Designing a nanobody against phosphocarrier protein HPr

The target is phosphocarrier protein HPr from Clostridia bacterium: MIIRQLKIVNEAGLHARPAAMFVNLASKFKSSILVEKGDDVYNAKSLISILSSKIVKGDIINLIIEGEDEELAEKALTSLIENML

The starting nanobody, numbered sequentially like the target, is: QVQLVESGGGVVQTGDSLMLSCTVSGHIDGKSRLGWFRQTPRKQREFVAAIRSSGGFTIYGNSVKGRFTVSRDNAKNMVYLRMNSLKPEDTAVYFCAVIDISRDPTGPPNFVKYWGQGTQVTVSS

Here is the predicted structure of the unmutated complex.
């Protein structure tokens, strides 16, 4: 089980194309992947869920990852958020 | 300054249910998680389940999902693990734990801040 705290730095947050990129990458892993913002939790593998989160630049989120490929998933999603978004 | 004391371990049969309890002494940050890990002699500690100190959000390890339930009584400062449909593979020492998130980007993303002493669960065939 991994919980990674991240700050959203890209101008669009997790909306539109960045949300689709994030969800597509998350969906490649077998692990359960959730995004926590405050007290709310969203399914990282559901585009509708991620869009409903209204995550914007400057937000602090937690990635919650559990499964056999959790370390690979954490590295990939962290890299996407920090470097490509 | 936080102490964790597990109870409710024992010997049961395959298919039985068992409930573990963990008494928490001291204050826990609402963003921390309270959880359960288990260990057999030849394996690293395996994550079992966790619940957020506030908000009640739960996480389960794949091997126990659908069979185990983690819950919490905030008024009593207790965390519980209800284990249903027990299998011999569930035989382990079960540890209560406080899980915090690291703010060090170069280290592990999360860590166990406090461990309990453990309680043995043995599931006979």
């Amino acid at each position: 089980m991994i919980i990674r705290q991240l700050k959203i730095v890209n101008e669009a947050g997790l909306h539109a194309r960045p949300a689709a990129m994030f969800v597509n990458l998350a969906s490649k892993f077998k692990s359960s992947i959730l995004v926590e913002k405050g007290d709310d939790v969203y399914n990282a593998k559901s585009l509708i869920s991620i869009l409903s989160s209204k995550i914007v630049k400057g937000d602090i989120i937690n990635l919650i990852i559990e499964g056999e490929d959790e370390e690979l998933a954490e590295k990939a999603l962290t890299s996407l958020i920090e470097n490509m978004l | 300054q936080v102490q964790l004391v597990e109870s409710g371990g024992g010997v049961v049969q395959t298919g039985d249910s068992l409930m573990l309890s963990c008494t928490v002494s001291g204050h826990i940050d609402g963003k921390s998680r309270l959880g359960w890990f288990r260990q057999t002699p030849r394996k690293q500690r395996e994550f079992v389940a966790a619940i957020r100190s506030s908000g009640g959000f739960t996480i389960y390890g794949n091997s126990v999902k659908g069979r185990f339930t983690v819950s919490r009584d905030n008024a009593k400062n207790m965390v519980y693990l209800r284990m249903n449909s027990l299998k011999p593979e569930d035989t382990a020492v079960y540890f209560c734990a406080v899980i915090d998130i690291s703010r060090d980007p170069t280290g592990p993303p999360n860590f166990v801040k406090y461990w309990g002493q453990g309680t043995q669960v043995t599931v006979s065939s």

All structures and binding changes here are computed, not measured.

What happens when the starting nanobody takes Ser54Thr in CDR2 and Asn110His in CDR3?

Prediction: The variant is expected to bind more weakly. Position 54 only grazes target Asp39 either way. Asn110 hydrogen-bonds to the backbone of target Ile3, whereas histidine rests against target Met1. Binder Ile99 loses Met1, while binder Asn62 gains a backbone hydrogen bond to target Glu66. Losing the bond to Ile3 may be the cost, though neither mutation is isolated. The start remains the working design.

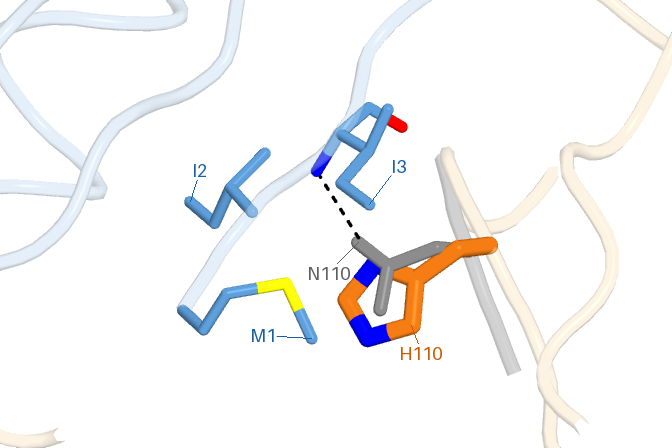
Asn110His near target Met1, Ile2 and Ile3, with the old side chain gray, the new one orange and target residues blue. Here and below, any dashes link polar atoms that lie close in one sampled model; the discussion ignores those that don't recur across predictions.

How does Ile101Leu in CDR3 compare?

Prediction: It is predicted to diminish binding sharply and is dropped. Ile101 lies against target Ile3, and with leucine no reliable pose emerges. The two are equally large and hydrophobic, so shape may matter: isoleucine branches nearer the backbone.

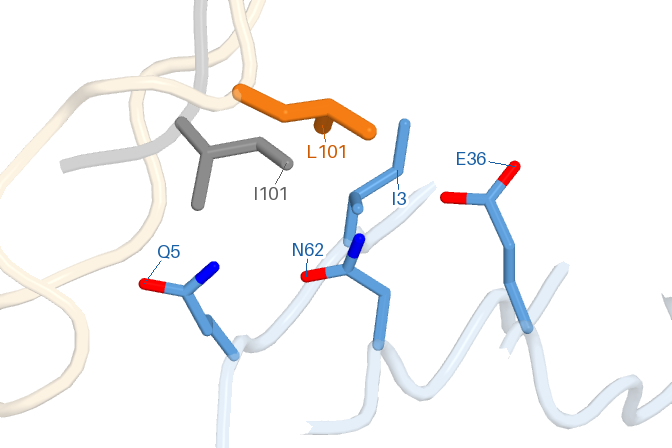
Ile101Leu near target Ile3, Gln5, Glu36 and Asn62.

What about Phe57Leu in CDR2 with Pro109Leu in CDR3?

Prediction: The pair is predicted to destabilize the complex greatly. Phe57 covers target Leu34, Val41 and Ile64, a hydrophobic patch on the strands, while Pro109 sits against target Ile2 and Arg4. The leucines remove a flat ring and a backbone constraint. Either loss could explain why the variant cannot be placed with confidence, and neither mutation stays.

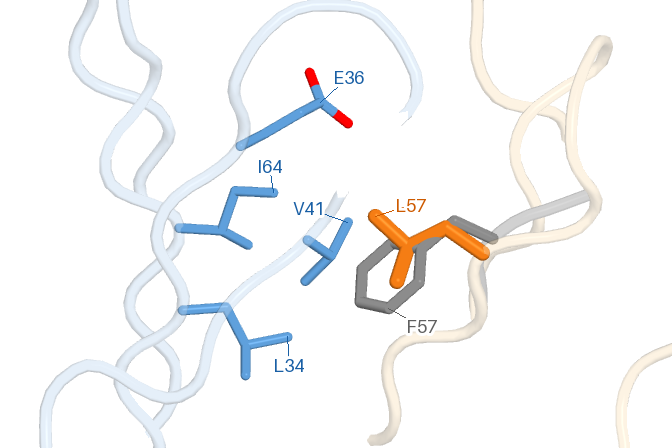
Phe57Leu near target Leu34, Glu36, Val41 and Ile64.

How does the working design respond to Ser54Arg and Ile101Pro?

Prediction: The result is expected to be a far weaker binder and is set aside. Arg54, like serine, only brushes target Asp39, despite their opposite charges. Pro101 still meets target Ile3, which binder Asn110 now packs against too, but binder Phe57 loses target Ile64. These modest shifts do not explain so large a drop.

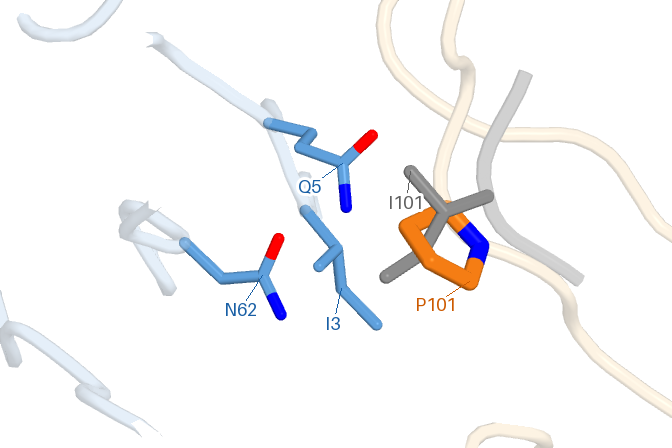
Ile101Pro near target Ile3, Gln5 and Asn62.

What does Pro109Val do alone?

Prediction: This variant is predicted to bind much more weakly, so proline stays. Valine is similar in size, yet no dependable pose replaces the one with proline against target Ile2 and Arg4. Proline's ring may help shape CDR3.

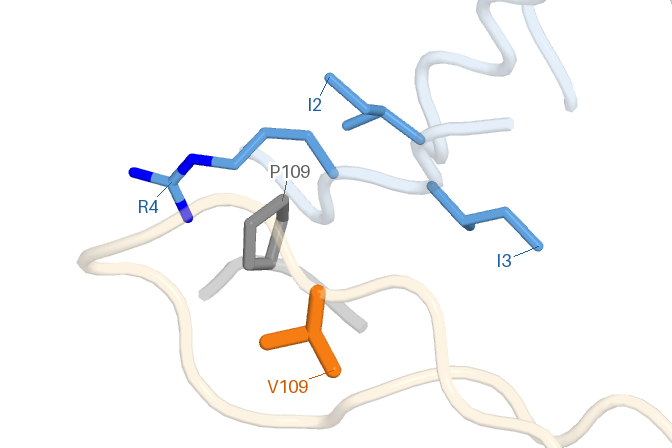
Pro109Val near target Ile2, Ile3 and Arg4.

What follows from Phe57Tyr with Pro109Trp?

Prediction: Together they are predicted to diminish binding severely and are discarded. Tyrosine adds a hydroxyl to the ring covering target Leu34, Val41 and Ile64, and tryptophan adds bulk beside target Ile2 and Arg4. The pose becomes uncertain. Since replacing Pro109 alone can do that, little is learned about tyrosine.

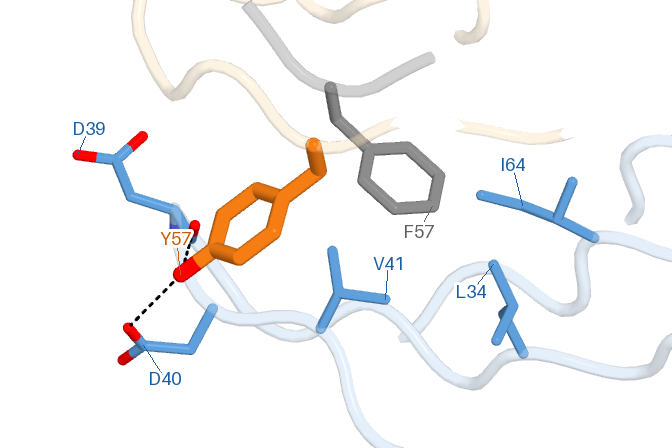
Phe57Tyr near target Leu34, Asp39, Asp40, Val41 and Ile64.

How does Pro109Glu fare?

Prediction: It is predicted to destabilize the complex severely and is not kept. Glutamate could in principle pair with target Arg4, which proline touches, but no convincing pose appears. Complementary charge seems not to replace proline's fit.

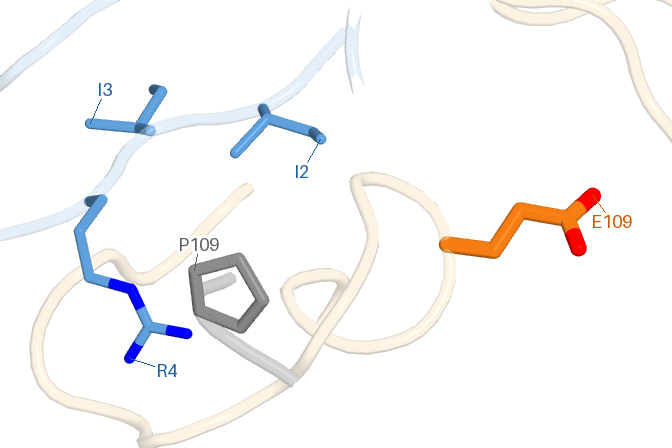
Pro109Glu, laid onto the earlier design's pose, near target Ile2, Ile3 and Arg4.

What is the effect of Arg33Lys in CDR1 with Pro109Asn?

Prediction: Much weaker binding is predicted, and the working design stands. Arg33 leans on target Ile3 and forms a salt bridge with target Glu36. Lysine keeps the charge but lacks arginine's broad hydrogen-bonding tip. With Pro109 also removed from target Ile2 and Arg4, the pose is unresolved and the two effects cannot be separated.

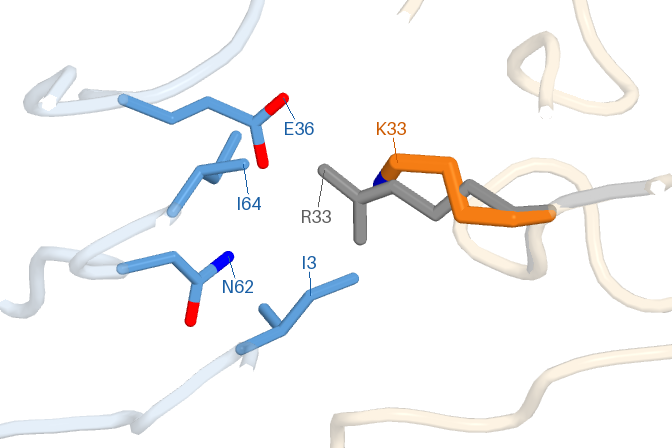
Arg33Lys, laid onto the earlier design's pose, near target Ile3, Glu36, Asn62 and Ile64.

What does Ile101Tyr change?

Prediction: The variant is expected to be a weaker binder, so isoleucine stays. Tyrosine still packs against target Ile3, but its larger ring gains no new partner. The contacts do not explain why it costs less than leucine.

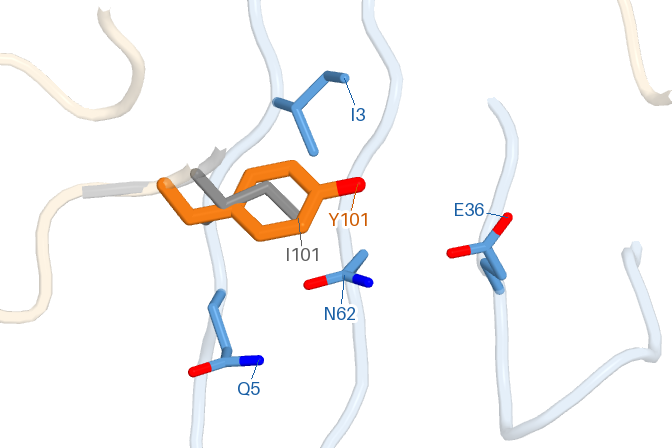
Ile101Tyr near target Ile3, Gln5, Glu36 and Asn62.

What comes of Phe57Trp with Ile101Val?

Prediction: The pair is predicted to boost binding. Trp57 keeps target Leu34, Val41 and Ile64, reaches target Ile3 and hydrogen-bonds to target Glu36, which phenylalanine cannot do. Val101 retains isoleucine's early branch and touches target Gln5 as well as Ile3.

Nearby, binder Ile59 trades target Ile64 for Glu66, binder Lys65 hydrogen-bonds to target Ser32, and binder Asn110 gains packing on Ile3 as binder Arg33 loses it. Tryptophan's broad ring and hydrogen-bond donor plausibly suit a hydrophobic patch edged by an acid, but neither mutation can be credited alone. Both enter the working design.

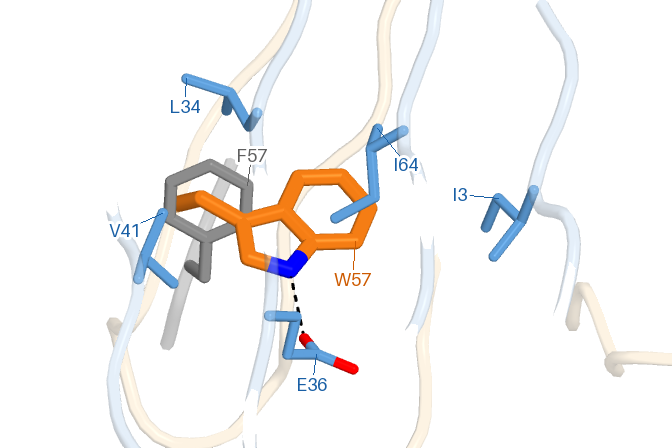
Phe57Trp near target Ile3, Leu34, Glu36, Val41 and Ile64.

How does Ile99Pro in CDR3 affect this design?

Prediction: The variant is predicted to bind more tightly and becomes the working design. Proline touches target Met1, as isoleucine does. Binder Arg33 regains target Ile3, while binder Ala50 and Ser54 settle against target Met1 and Asp39, respectively. Binder Arg52 loses its salt bridge to Asp39, and binder Lys65 its bond to target Ser32. Proline may stiffen CDR3 in a shape that seats its neighbors better.

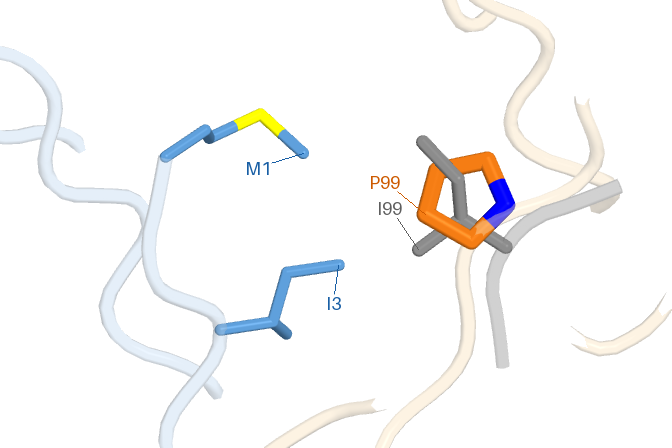
Ile99Pro near target Met1 and Ile3.

What happens with Arg33Gln?

Prediction: It is predicted to destabilize the complex greatly, and arginine is retained. Neutral glutamine cannot reproduce the salt bridge to target Glu36, and it offers less length to lay against target Ile3. No trustworthy pose remains, suggesting that arginine's charge, reach or both matter.

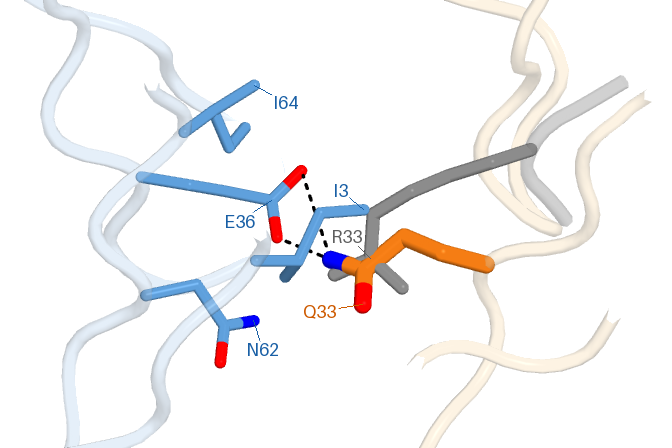
Arg33Gln near target Ile3, Glu36, Asn62 and Ile64.

What about Lys31Arg in CDR1 with Pro109Lys?

Prediction: This pair is predicted to diminish binding and is left behind. Where Lys31 only skims target Asp39, arginine forms a salt bridge with it and touches target Gly38. Lys109 keeps target Ile2 but exchanges Arg4 for Glu71. Binder Asn110 loses its packing on Ile2 and Ile3, and its hydrogen bond moves from the backbone of Ile3 to that of target Met1. The disturbance along this strand may outweigh the new salt bridge.

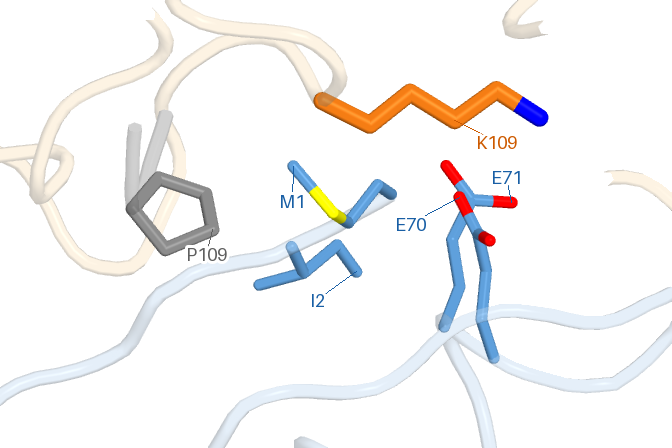
Pro109Lys, with the old binder laid onto the new pose, near target Met1, Ile2, Glu70 and Glu71.

How does Asn110Leu compare with the working design?

Prediction: It is expected to be a much weaker binder and is dropped. Asn110 nestles against target Ile2 and Ile3 and hydrogen-bonds to the latter's backbone. Leucine's side chain cannot form that bond, and the pose is left in doubt. As with histidine, the result suggests that a precisely placed amide matters here.

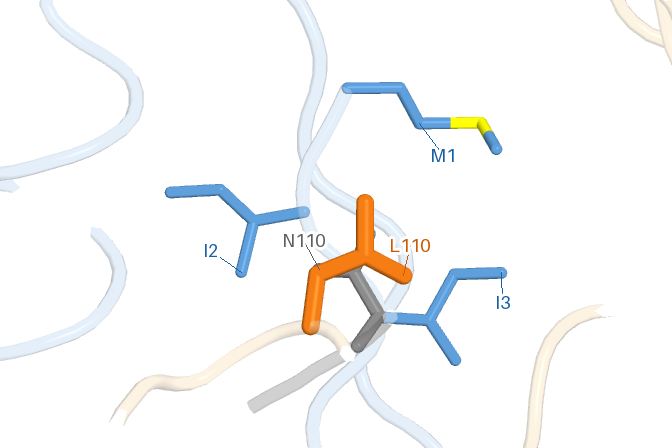
Asn110Leu near target Met1, Ile2 and Ile3.

What does Arg52Ile in CDR2 do?

Prediction: The variant is predicted to bind far more weakly, so arginine stays. Arg52 lies along target Glu36, forms a salt bridge with it and hydrogen-bonds to the backbone of target Gly38. Isoleucine instead meets target Ile64 in a shifted pose. Binder Ala50 loses target Met1, while binder Ser54 and Gly55 lose their packing and backbone bond, respectively, with target Asp39. Arginine probably anchors CDR2 to this loop.

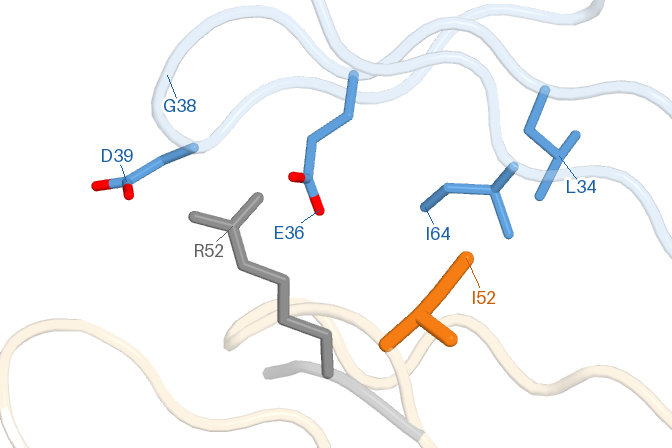
Arg52Ile near target Leu34, Glu36, Gly38, Asp39 and Ile64.

What results from Ala50Tyr in CDR2 with Val101Ala?

Prediction: The combination is predicted to diminish binding heavily and is not adopted. Tyrosine may crowd target Met1, which Ala50 touches, while alanine at 101 offers less surface to target Ile3 and Gln5. Without a credible pose, either could be responsible.

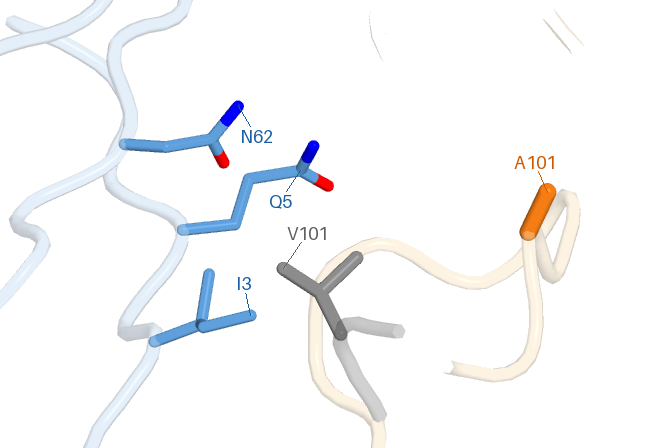
Val101Ala, laid onto the earlier design's pose, near target Ile3, Gln5 and Asn62.

The best design overall carries Phe57Trp, Ile99Pro and Ile101Val. It has a confidently modelled interface and is predicted to bind far more tightly than the start.

Its sequence is: QVQLVESGGGVVQTGDSLMLSCTVSGHIDGKSRLGWFRQTPRKQREFVAAIRSSGGWTIYGNSVKGRFTVSRDNAKNMVYLRMNSLKPEDTAVYFCAVPDVSRDPTGPPNFVKYWGQGTQVTVSS

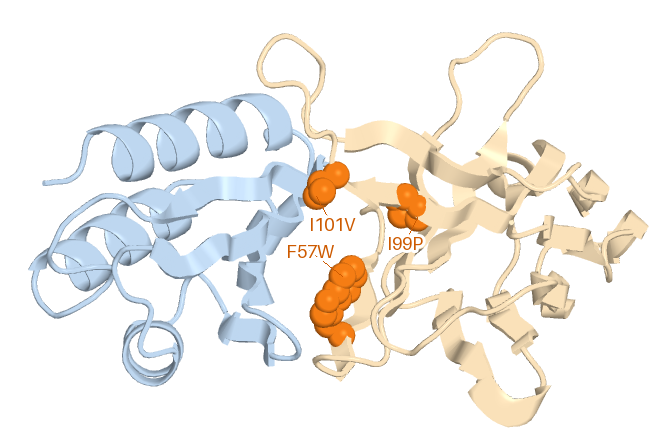
The whole final complex, with the target pale blue, the binder pale orange and side chains that differ from the start as orange spheres.

The predictions favor a binder that covers HPr's hydrophobic strands while satisfying the polar groups beside them. Target Glu36 is best served by binder Arg33 and Arg52, along with Trp57, whose large ring also covers target Leu34, Val41 and Ile64. Along the target's N-terminal stretch, they favor compact binder residues: Ala50 and Pro99 against Met1, branched Val101 against Ile3 and Gln5, Pro109 against Ile2 and Arg4, and Asn110 bonding to the Ile3 backbone.

They argue against neutralizing either arginine, exchanging Asn110 for histidine or leucine, or putting leucine or tyrosine at 101. Every variant lacking Pro109 is also predicted to bind more weakly, whether the replacement is hydrophobic, polar or charged.